# Fitting a nanobody to a Prasinovirus acid phosphatase

An aspartate sits on a helix of the Prasinovirus acid phosphatase, with a tyrosine beside it and an arginine one turn away. This mix of charge and aromatic surface, together with a nearby loop and a second helix, is the site for the nanobody variants ranked here. All structures and changes in binding below are computed predictions, and none has been measured.

The target sequence: MFGQAGPNDAAMFDIDDTLIWTNGEPNVPIIQLLHKMKALGYKIVIITARPGFDFAVQMTRRQLADYGIVYDYLGFTSAETKTLMKRRLGYNFVVSVGDMPTDWTDSKYYINTSSSGHNYGN

The starting nanobody: EVQLVESGGGLVQPGGSLRLSCAASGFTFSYYVLSWVRQAPGKGLEWIGRINVRGVTDYNPSLKSLVTISRDNSKNTLYLQMNSLRAEDTATYYCARMSWFDLFTGYWGQGTTVTVSS

The two are predicted to dock like this:
Amino acid sequence: MFGQAGPNDAAMFDIDDTLIWTNGEPNVPIIQLLHKMKALGYKIVIITARPGFDFAVQMTRRQLADYGIVYDYLGFTSAETKTLMKRRLGYNFVVSVGDMPTDWTDSKYYINTSSSGHNYGN
Amino acid sequence: EVQLVESGGGLVQPGGSLRLSCAASGFTFSYYVLSWVRQAPGKGLEWIGRINVRGVTDYNPSLKSLVTISRDNSKNTLYLQMNSLRAEDTATYYCARMSWFDLFTGYWGQGTTVTVSS
Repeated sequence: MFGQAGPNDAAMFDIDDTLIWTNGEPNVPIIQLLHKMKALGYKIVIITARPGFDFAVQMTRRQLADYGIVYDYLGFTSAETKTLMKRRLGYNFVVSVGDMPTDWTDSKYYINTSSSGHNYGN
Repeated sequence: EVQLVESGGGLVQPGGSLRLSCAASGFTFSYYVLSWVRQAPGKGLEWIGRINVRGVTDYNPSLKSLVTISRDNSKNTLYLQMNSLRAEDTATYYCARMSWFDLFTGYWGQGTTVTVSS
């Protein structure tokens, strides 16, 4: 699937409807992918359109920690500015994982999480 | 199908100890935050505590000195250790698979009854 990472290789993940469903449940297959990419040496970059004020950031950090979601970078920006944030970080993004077209930029591969078929309330 | 089955309840004397178990199936146990809740006869639900995927616990402050929550991911089992039990700890005890946003949305078991009486 994915090979061993080079020193600047990264995988990008969105949070909502990617790592965590809107009902607060973990998206286990995507979290497992994140853990596999980390084990292969990729930098884990999480970029979210969640609000970026102090309380919201702390709650987001707590939620990610509660589900064992690890990262090298956690960024808060609008959906439309995610590409700019990726460019500013300067990693080689091998894969970007998310549910919206604004996630699927500036990477060698993309994984669309919006077509999973799973029930969000289950 | 998600299932949570509590066990280990029964009659215990005041001052005694008891360990409850919750056997989980139908989901990848190690990826979920789990909780214990109890309901005394004729009372509302009382949150006891939770344990996250890394084993970090948070407790109801009024119960913190009396309870310990742990998990064994290899056995898909959640535990509640209770010590120094009092008559007021008489209740049905439930385990729950917790949504991060709301403790009471999601799956929980049928409960196990603990009676503390001399």

Residues are numbered sequentially along each chain, not by an antibody scheme. At the start, that aspartate, Asp66, touches the nanobody's Val33 in CDR1, Arg50, Asn52 and Val53 in CDR2, and Trp100 in CDR3. Each mutant is compared with the parent sequence, meaning the best design so far.

## 1. Y32I and N52K

Together, Y32I and N52K are predicted to impair binding. In the parent sequence, Tyr32 of CDR1 rests on the target's Pro26 and Val28, while Asn52 hydrogen-bonds to Asp66. Lysine might seem a natural partner for aspartate, but it may be too long for this spot. The mutant cannot be placed reliably, and neither replacement can be blamed alone.

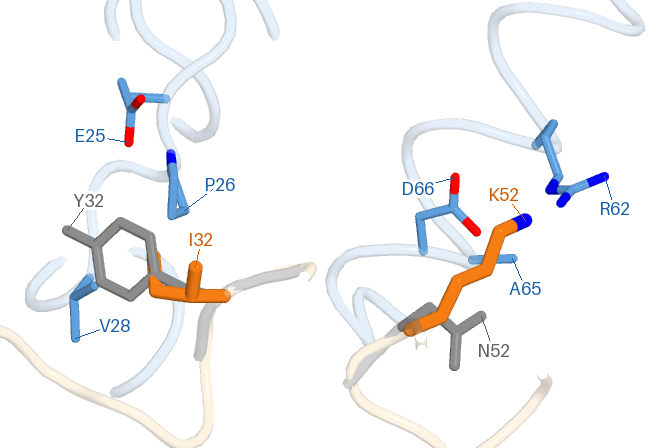
N52K and Y32I laid onto the parent pose near target Pro26, Val28 and Asp66, with old side chains gray, new ones orange and target residues blue. Dashes in these pictures mark polar contacts in a single prediction; some don't hold up in repeat predictions, and the text doesn't count them.

## 2. Y32Q and W100S

The mutant carrying Y32Q and W100S ranks worse. The nanobody's Trp100 spreads over target Met59, Arg62, Gln63, Asp66 and Tyr67, and hydrogen-bonds to Asp66. Trading both it and Tyr32 for smaller polar residues probably gives up buried surface, though there is no dependable structure to check.

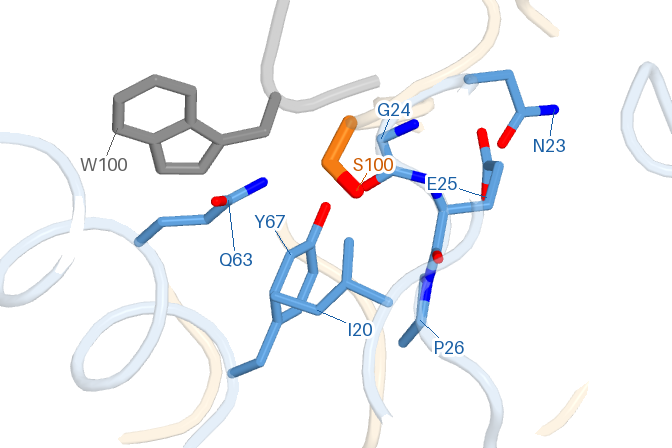
W100S overlaid on the parent pose near target Gly24, Gln63 and Tyr67.

## 3. R97H

Predicted binding is weaker with R97H. Arg97, in CDR3, forms a salt bridge with Glu25 on the target's loop. Histidine is shorter and mostly uncharged at neutral pH, so it probably cannot keep that pairing. How this mutant would dock is uncertain.

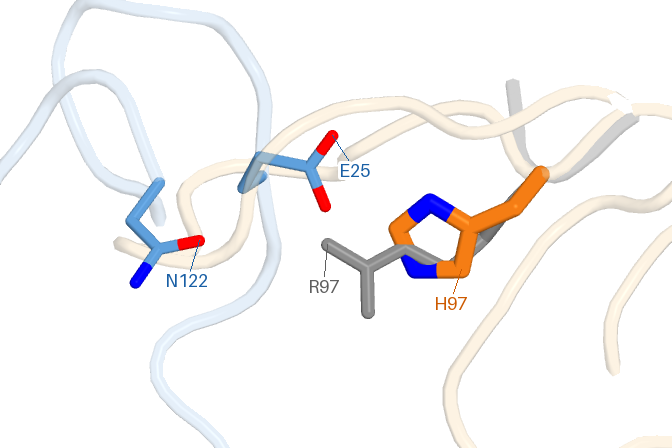
R97H overlaid on the parent pose, with target Glu25 and Asn122.

## 4. W100Y and F101S

Combining W100Y with F101S is predicted to be deleterious. In the parent's CDR3, Trp100 covers the Asp66 helix and Phe101 lies against target Asn23 and Gly24. Both side chains shrink, which may loosen the fit, but the model offers no trustworthy arrangement for them.

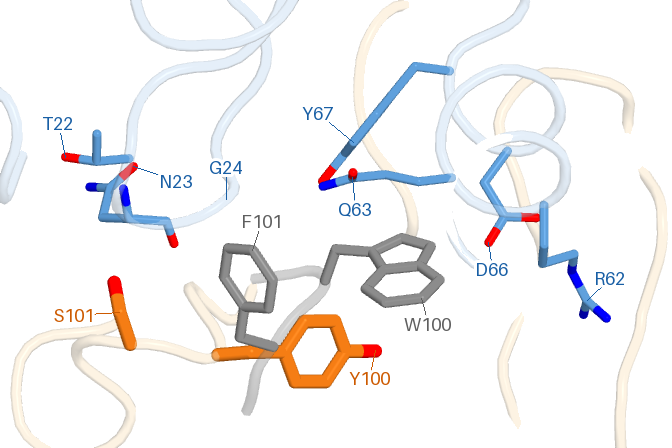
W100Y and F101S on the parent pose, near target Asn23, Gly24, Asp66 and Tyr67.

## 5. V53F

V53F makes the nanobody less likely to bind, by the model. Its Val53 nestles against target Asp66 and Tyr67, close enough for a backbone-to-backbone hydrogen bond with Asp66. The mutant's placement is unresolved, but a phenyl ring could plausibly push those backbones apart.

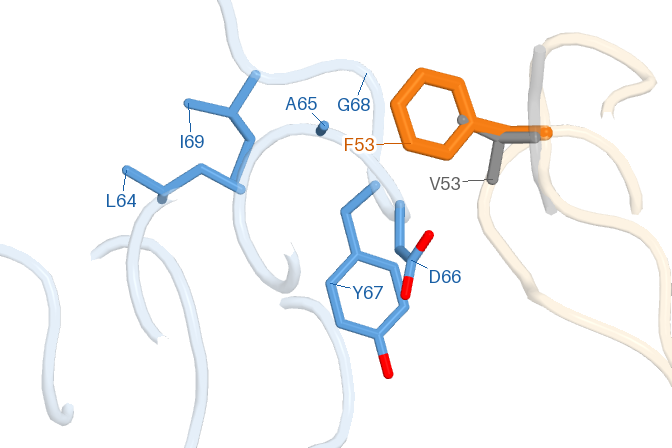
V53F on the parent pose, beside target Asp66, Tyr67 and Gly68.

## 6. F101Y and L103P

With F101Y and L103P in CDR3, predicted binding is much stronger. Tyr101 keeps the contacts with target Asn23 and Gly24 and adds a hydrogen bond to Gln63, while the nanobody's Trp100 now reaches Gly24. Position 103 has no lasting target contact as either leucine or proline, though proline may stiffen the loop. Their contributions cannot be separated here, and both replacements enter the parent sequence.

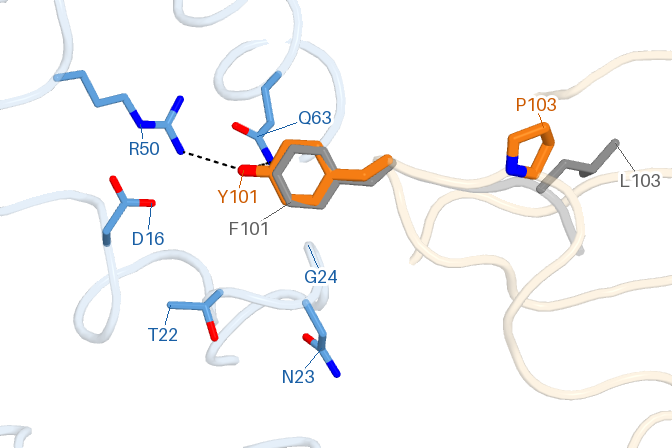
F101Y and L103P, with target Asn23, Gly24 and Gln63.

## 7. W100G

On its own, W100G ranks far worse. Tryptophan's broad packing and its hydrogen bond to target Asp66 disappear, leaving a glycine that only grazes the target's loop and Tyr67. The nanobody's Tyr101 picks up Met59 but lets go of Asn23, Gly24 and its bond to Gln63. In this setting, the large ring seems to support its neighbor as well.

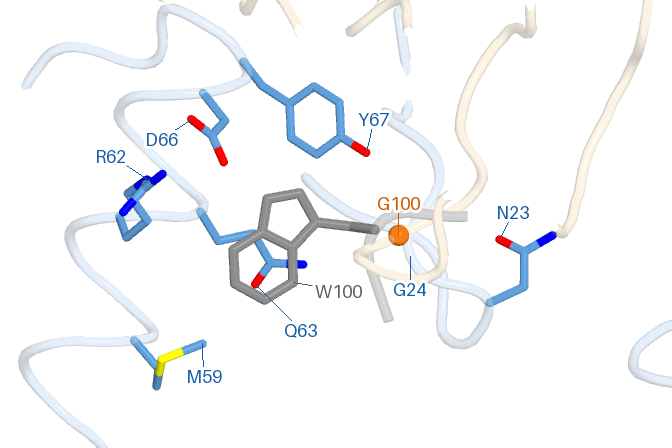
W100G among target Gly24, Met59, Gln63, Asp66 and Tyr67.

## 8. V33L

V33L is predicted to improve binding. Leucine touches the same target residues as valine, Asp66 and Tyr67, but contacts shift around it. The nanobody's Ser99 now meets Gly24, and Trp100 gains backbone hydrogen bonds to Gly24 and Tyr67, while Val53 stops packing against Asp66. The longer hydrophobic side chain may seat CDR3 more favorably. Leu33 is carried forward.

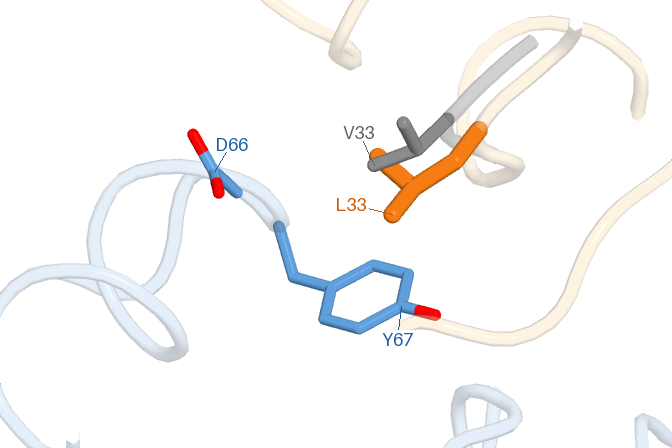
V33L beside target Asp66 and Tyr67.

## 9. R54W and W100G

The pairing of R54W with W100G is predicted to be beneficial. In CDR2, Arg54 only brushes target Ala65, whereas Trp54 hydrogen-bonds to its backbone and lies on Gly68. Gly100 keeps the backbone bond to target Gly24. The nanobody's Tyr101 gains packing on Gln63 and a hydrogen bond to Asp66, Ser99 trades Asn23 and Gly24 for a bond to Glu25, and Arg50 loses its salt bridge to Asp66.

Unlike in mutant 7, Tyr101 appears to take over part of the old tryptophan's job. Both Leu33 and Trp54 are new since then, so the difference cannot be assigned to R54W alone. Trp54 and Gly100 join the parent sequence.

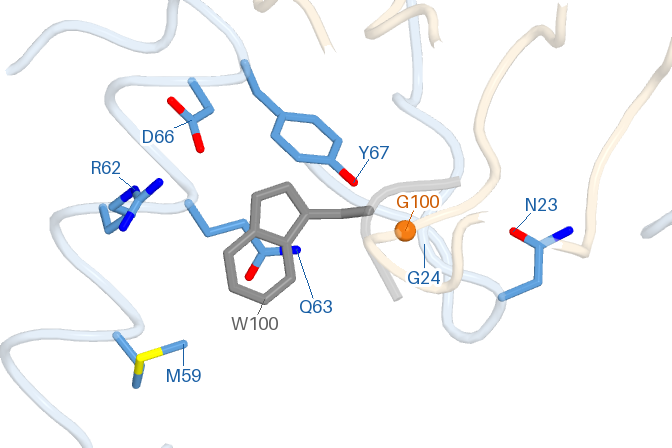
W100G with target Gly24, Gln63, Asp66 and Tyr67.

## 10. R97H

In this parent, R97H is predicted to impair binding severely. The salt bridge to target Glu25 is lost, His97 finds no consistent partner, and the nanobody's Tyr32 slips off Val28. Together with mutant 3, this suggests that arginine's reach and charge matter here.

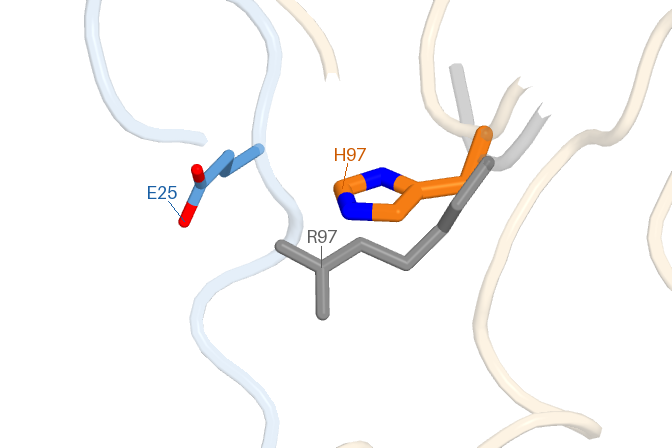
R97H opposite target Glu25.

## 11. G100R

G100R ranks far worse. Arg100 forms a salt bridge with target Asp66, but it also approaches the positive Arg62, and the backbone bond to Gly24 is gone. The nanobody's Ser99 switches from Glu25 back to Asn23, and Tyr101 loses its packing on Asp66. Repulsion and displaced neighbors probably outweigh the new charge pair.

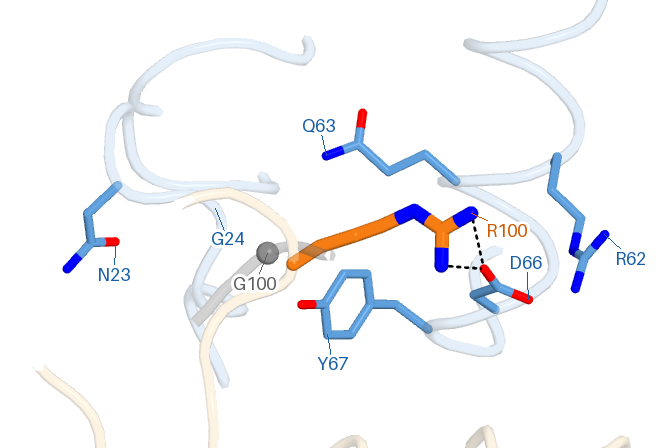
G100R near target Gly24, Arg62 and Asp66.

## 12. L33Q

Predicted binding is much weaker with L33Q. Gln33 still touches target Asp66 but loses Tyr67. The nanobody regains the Arg50 salt bridge to Asp66 and the Ser99 bond to Asn23, evidently without making up the loss. The tyrosine ring seems to favor a nonpolar partner, as valine and leucine both are.

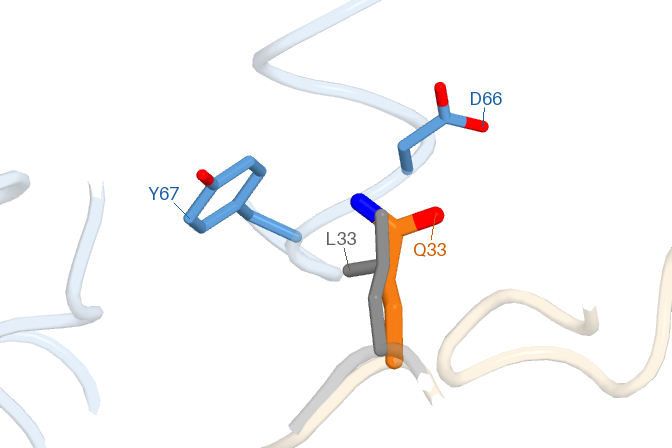
L33Q beside target Asp66 and Tyr67.

## 13. Y101F

Y101F is predicted to be strongly deleterious. Without the hydroxyl, residue 101 loses its hydrogen bond to target Asp66 and its packing on Asp66 and Tyr67, settling against Met59 and Gln63. The nanobody's Arg50 again pairs with Asp66. This replacement isolates a single oxygen atom, which appears to anchor the whole ring.

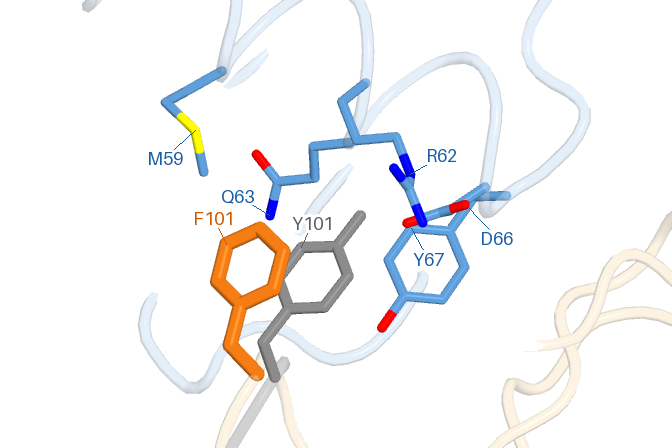
Y101F among target Met59, Gln63, Asp66 and Tyr67.

## 14. Y31H and D58Y

The mutant with Y31H and D58Y is far less likely to bind, by the model. Tyr31 in CDR1 spans target Val28, Ile31, Gln32 and His35 and hydrogen-bonds to His35, whereas histidine retains only Val28. In CDR2, Asp58 skims target Arg62, and Tyr58 merely skims Arg62 and Asp66. The nanobody's Val53 and Ser99 gain packing on Asp66 and Glu25, respectively. Lost helix coverage is a plausible cause, though Y31H is not tested alone.

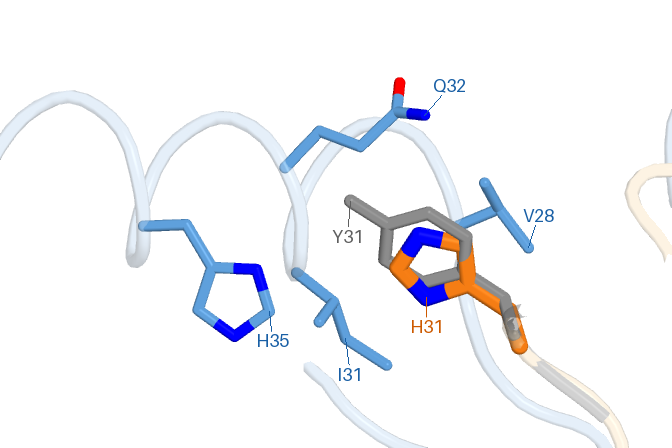
Y31H against target Val28, Ile31, Gln32 and His35.

## 15. N52H

N52H is predicted to weaken binding sharply. The nanobody's Asn52 both touches and hydrogen-bonds to target Asp66. Histidine can donate a hydrogen bond too, but the mutant yields no reliable complex. As with lysine in mutant 1, a larger side chain may not fit where the compact amide does.

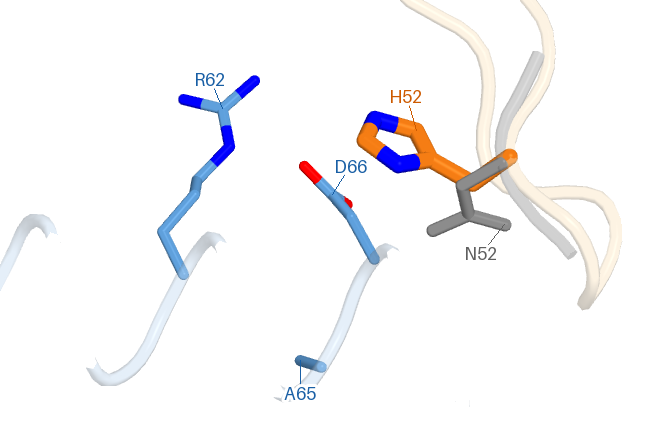
N52H overlaid on the parent pose near target Arg62, Ala65 and Asp66.

## 16. V53Q

V53Q ranks far worse. The parent's Val53 leans on target Tyr67 and keeps its backbone bond to Asp66. Glutamine is polar and phenylalanine is not, yet both leave the docking uncertain, which hints that size or shape is the shared problem.

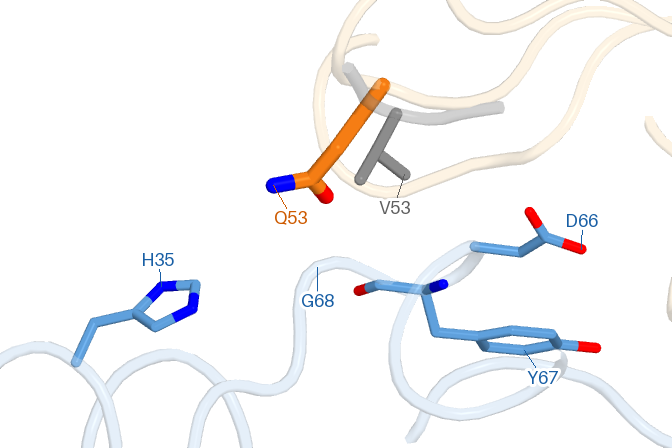
V53Q on the parent pose, with target His35, Asp66 and Tyr67.

## 17. V53L and D58N

Together, V53L and D58N give much weaker predicted binding. Leucine lengthens the side chain facing target Tyr67, and asparagine removes a negative charge near target Arg62. Either conservative replacement could be responsible, and no credible pose is available to decide.

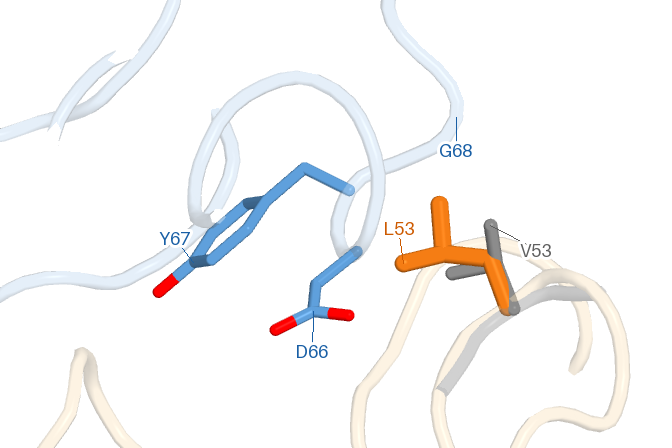
V53L on the parent pose, with target Asp66, Tyr67 and Gly68.

## 18. Y32L and V53I

Y32L with V53I is predicted to be highly deleterious. Leucine removes the flat ring lying on target Pro26 and Val28, while isoleucine adds a carbon beside target Tyr67. The result fits a tight space at position 53, but the replacements are confounded and the mutant's geometry is doubtful.

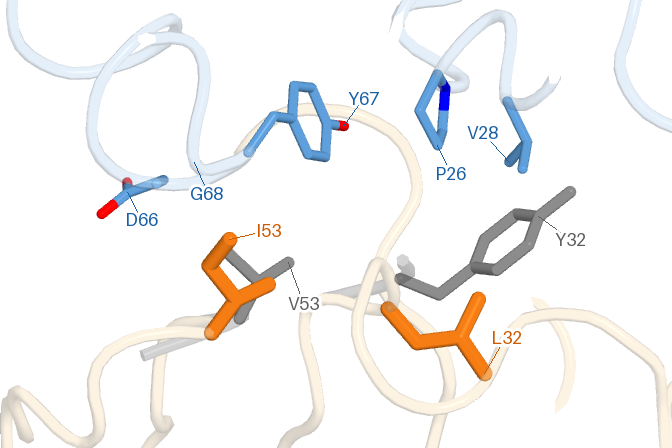
V53I and Y32L, with target Pro26, Val28, Asp66 and Tyr67.

## 19. R50S and D58N

The CDR2 mutant with R50S and D58N ranks far worse. Removing the nanobody's Arg50 might be expected to relieve repulsion from target Arg62. However, neither Ser50 nor Asn58 holds a contact with the target, and the nanobody shifts position. The contacts alone do not explain so large a drop.

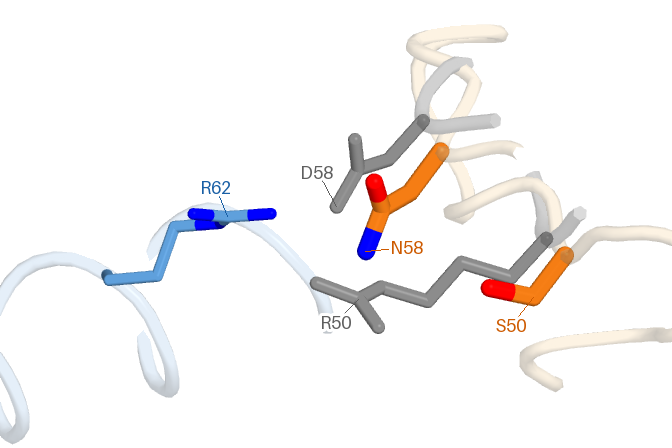
R50S and D58N near target Arg62.

## The resulting design

Mutant 9 is the best overall. It carries V33L, R54W, W100G, F101Y and L103P, ranks far better than the start, and has a confidently predicted interface.

Its sequence: EVQLVESGGGLVQPGGSLRLSCAASGFTFSYYLLSWVRQAPGKGLEWIGRINVWGVTDYNPSLKSLVTISRDNSKNTLYLQMNSLRAEDTATYYCARMSGYDPFTGYWGQGTTVTVSS

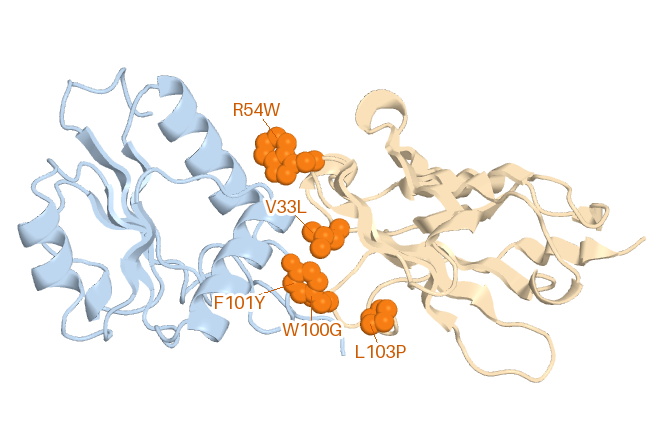
The whole final complex, with the target pale blue, the nanobody pale orange and side chains that differ from the start as orange spheres.

## What this target wants from a binder

The predictions favor surrounding target Asp66 with neutral hydrogen-bond partners: the nanobody's Asn52, the backbone of Val53 and the hydroxyl of Tyr101. Beside it, target Tyr67 suits closely sized nonpolar residues, leucine at 33 and valine at 53. The best design adds Trp54 over the end of that helix.

On the target's other helix and loop, the model favors tyrosines at nanobody positions 31 and 32, although these are only replaced alongside other residues, and Arg97 reaching to Glu25. Position 100 depends on context, with glycine favored only in the design that also has Leu33 and Trp54.

The predictions argue against extra bulk at 52 or 53, a polar residue at 33, a short side chain at 97, arginine at 100, losing the hydroxyl at 101, and replacing Arg50 and Asp58 together. An added salt bridge to Asp66 is a poor guide by itself, since several mutants gain one and still have much weaker predicted binding.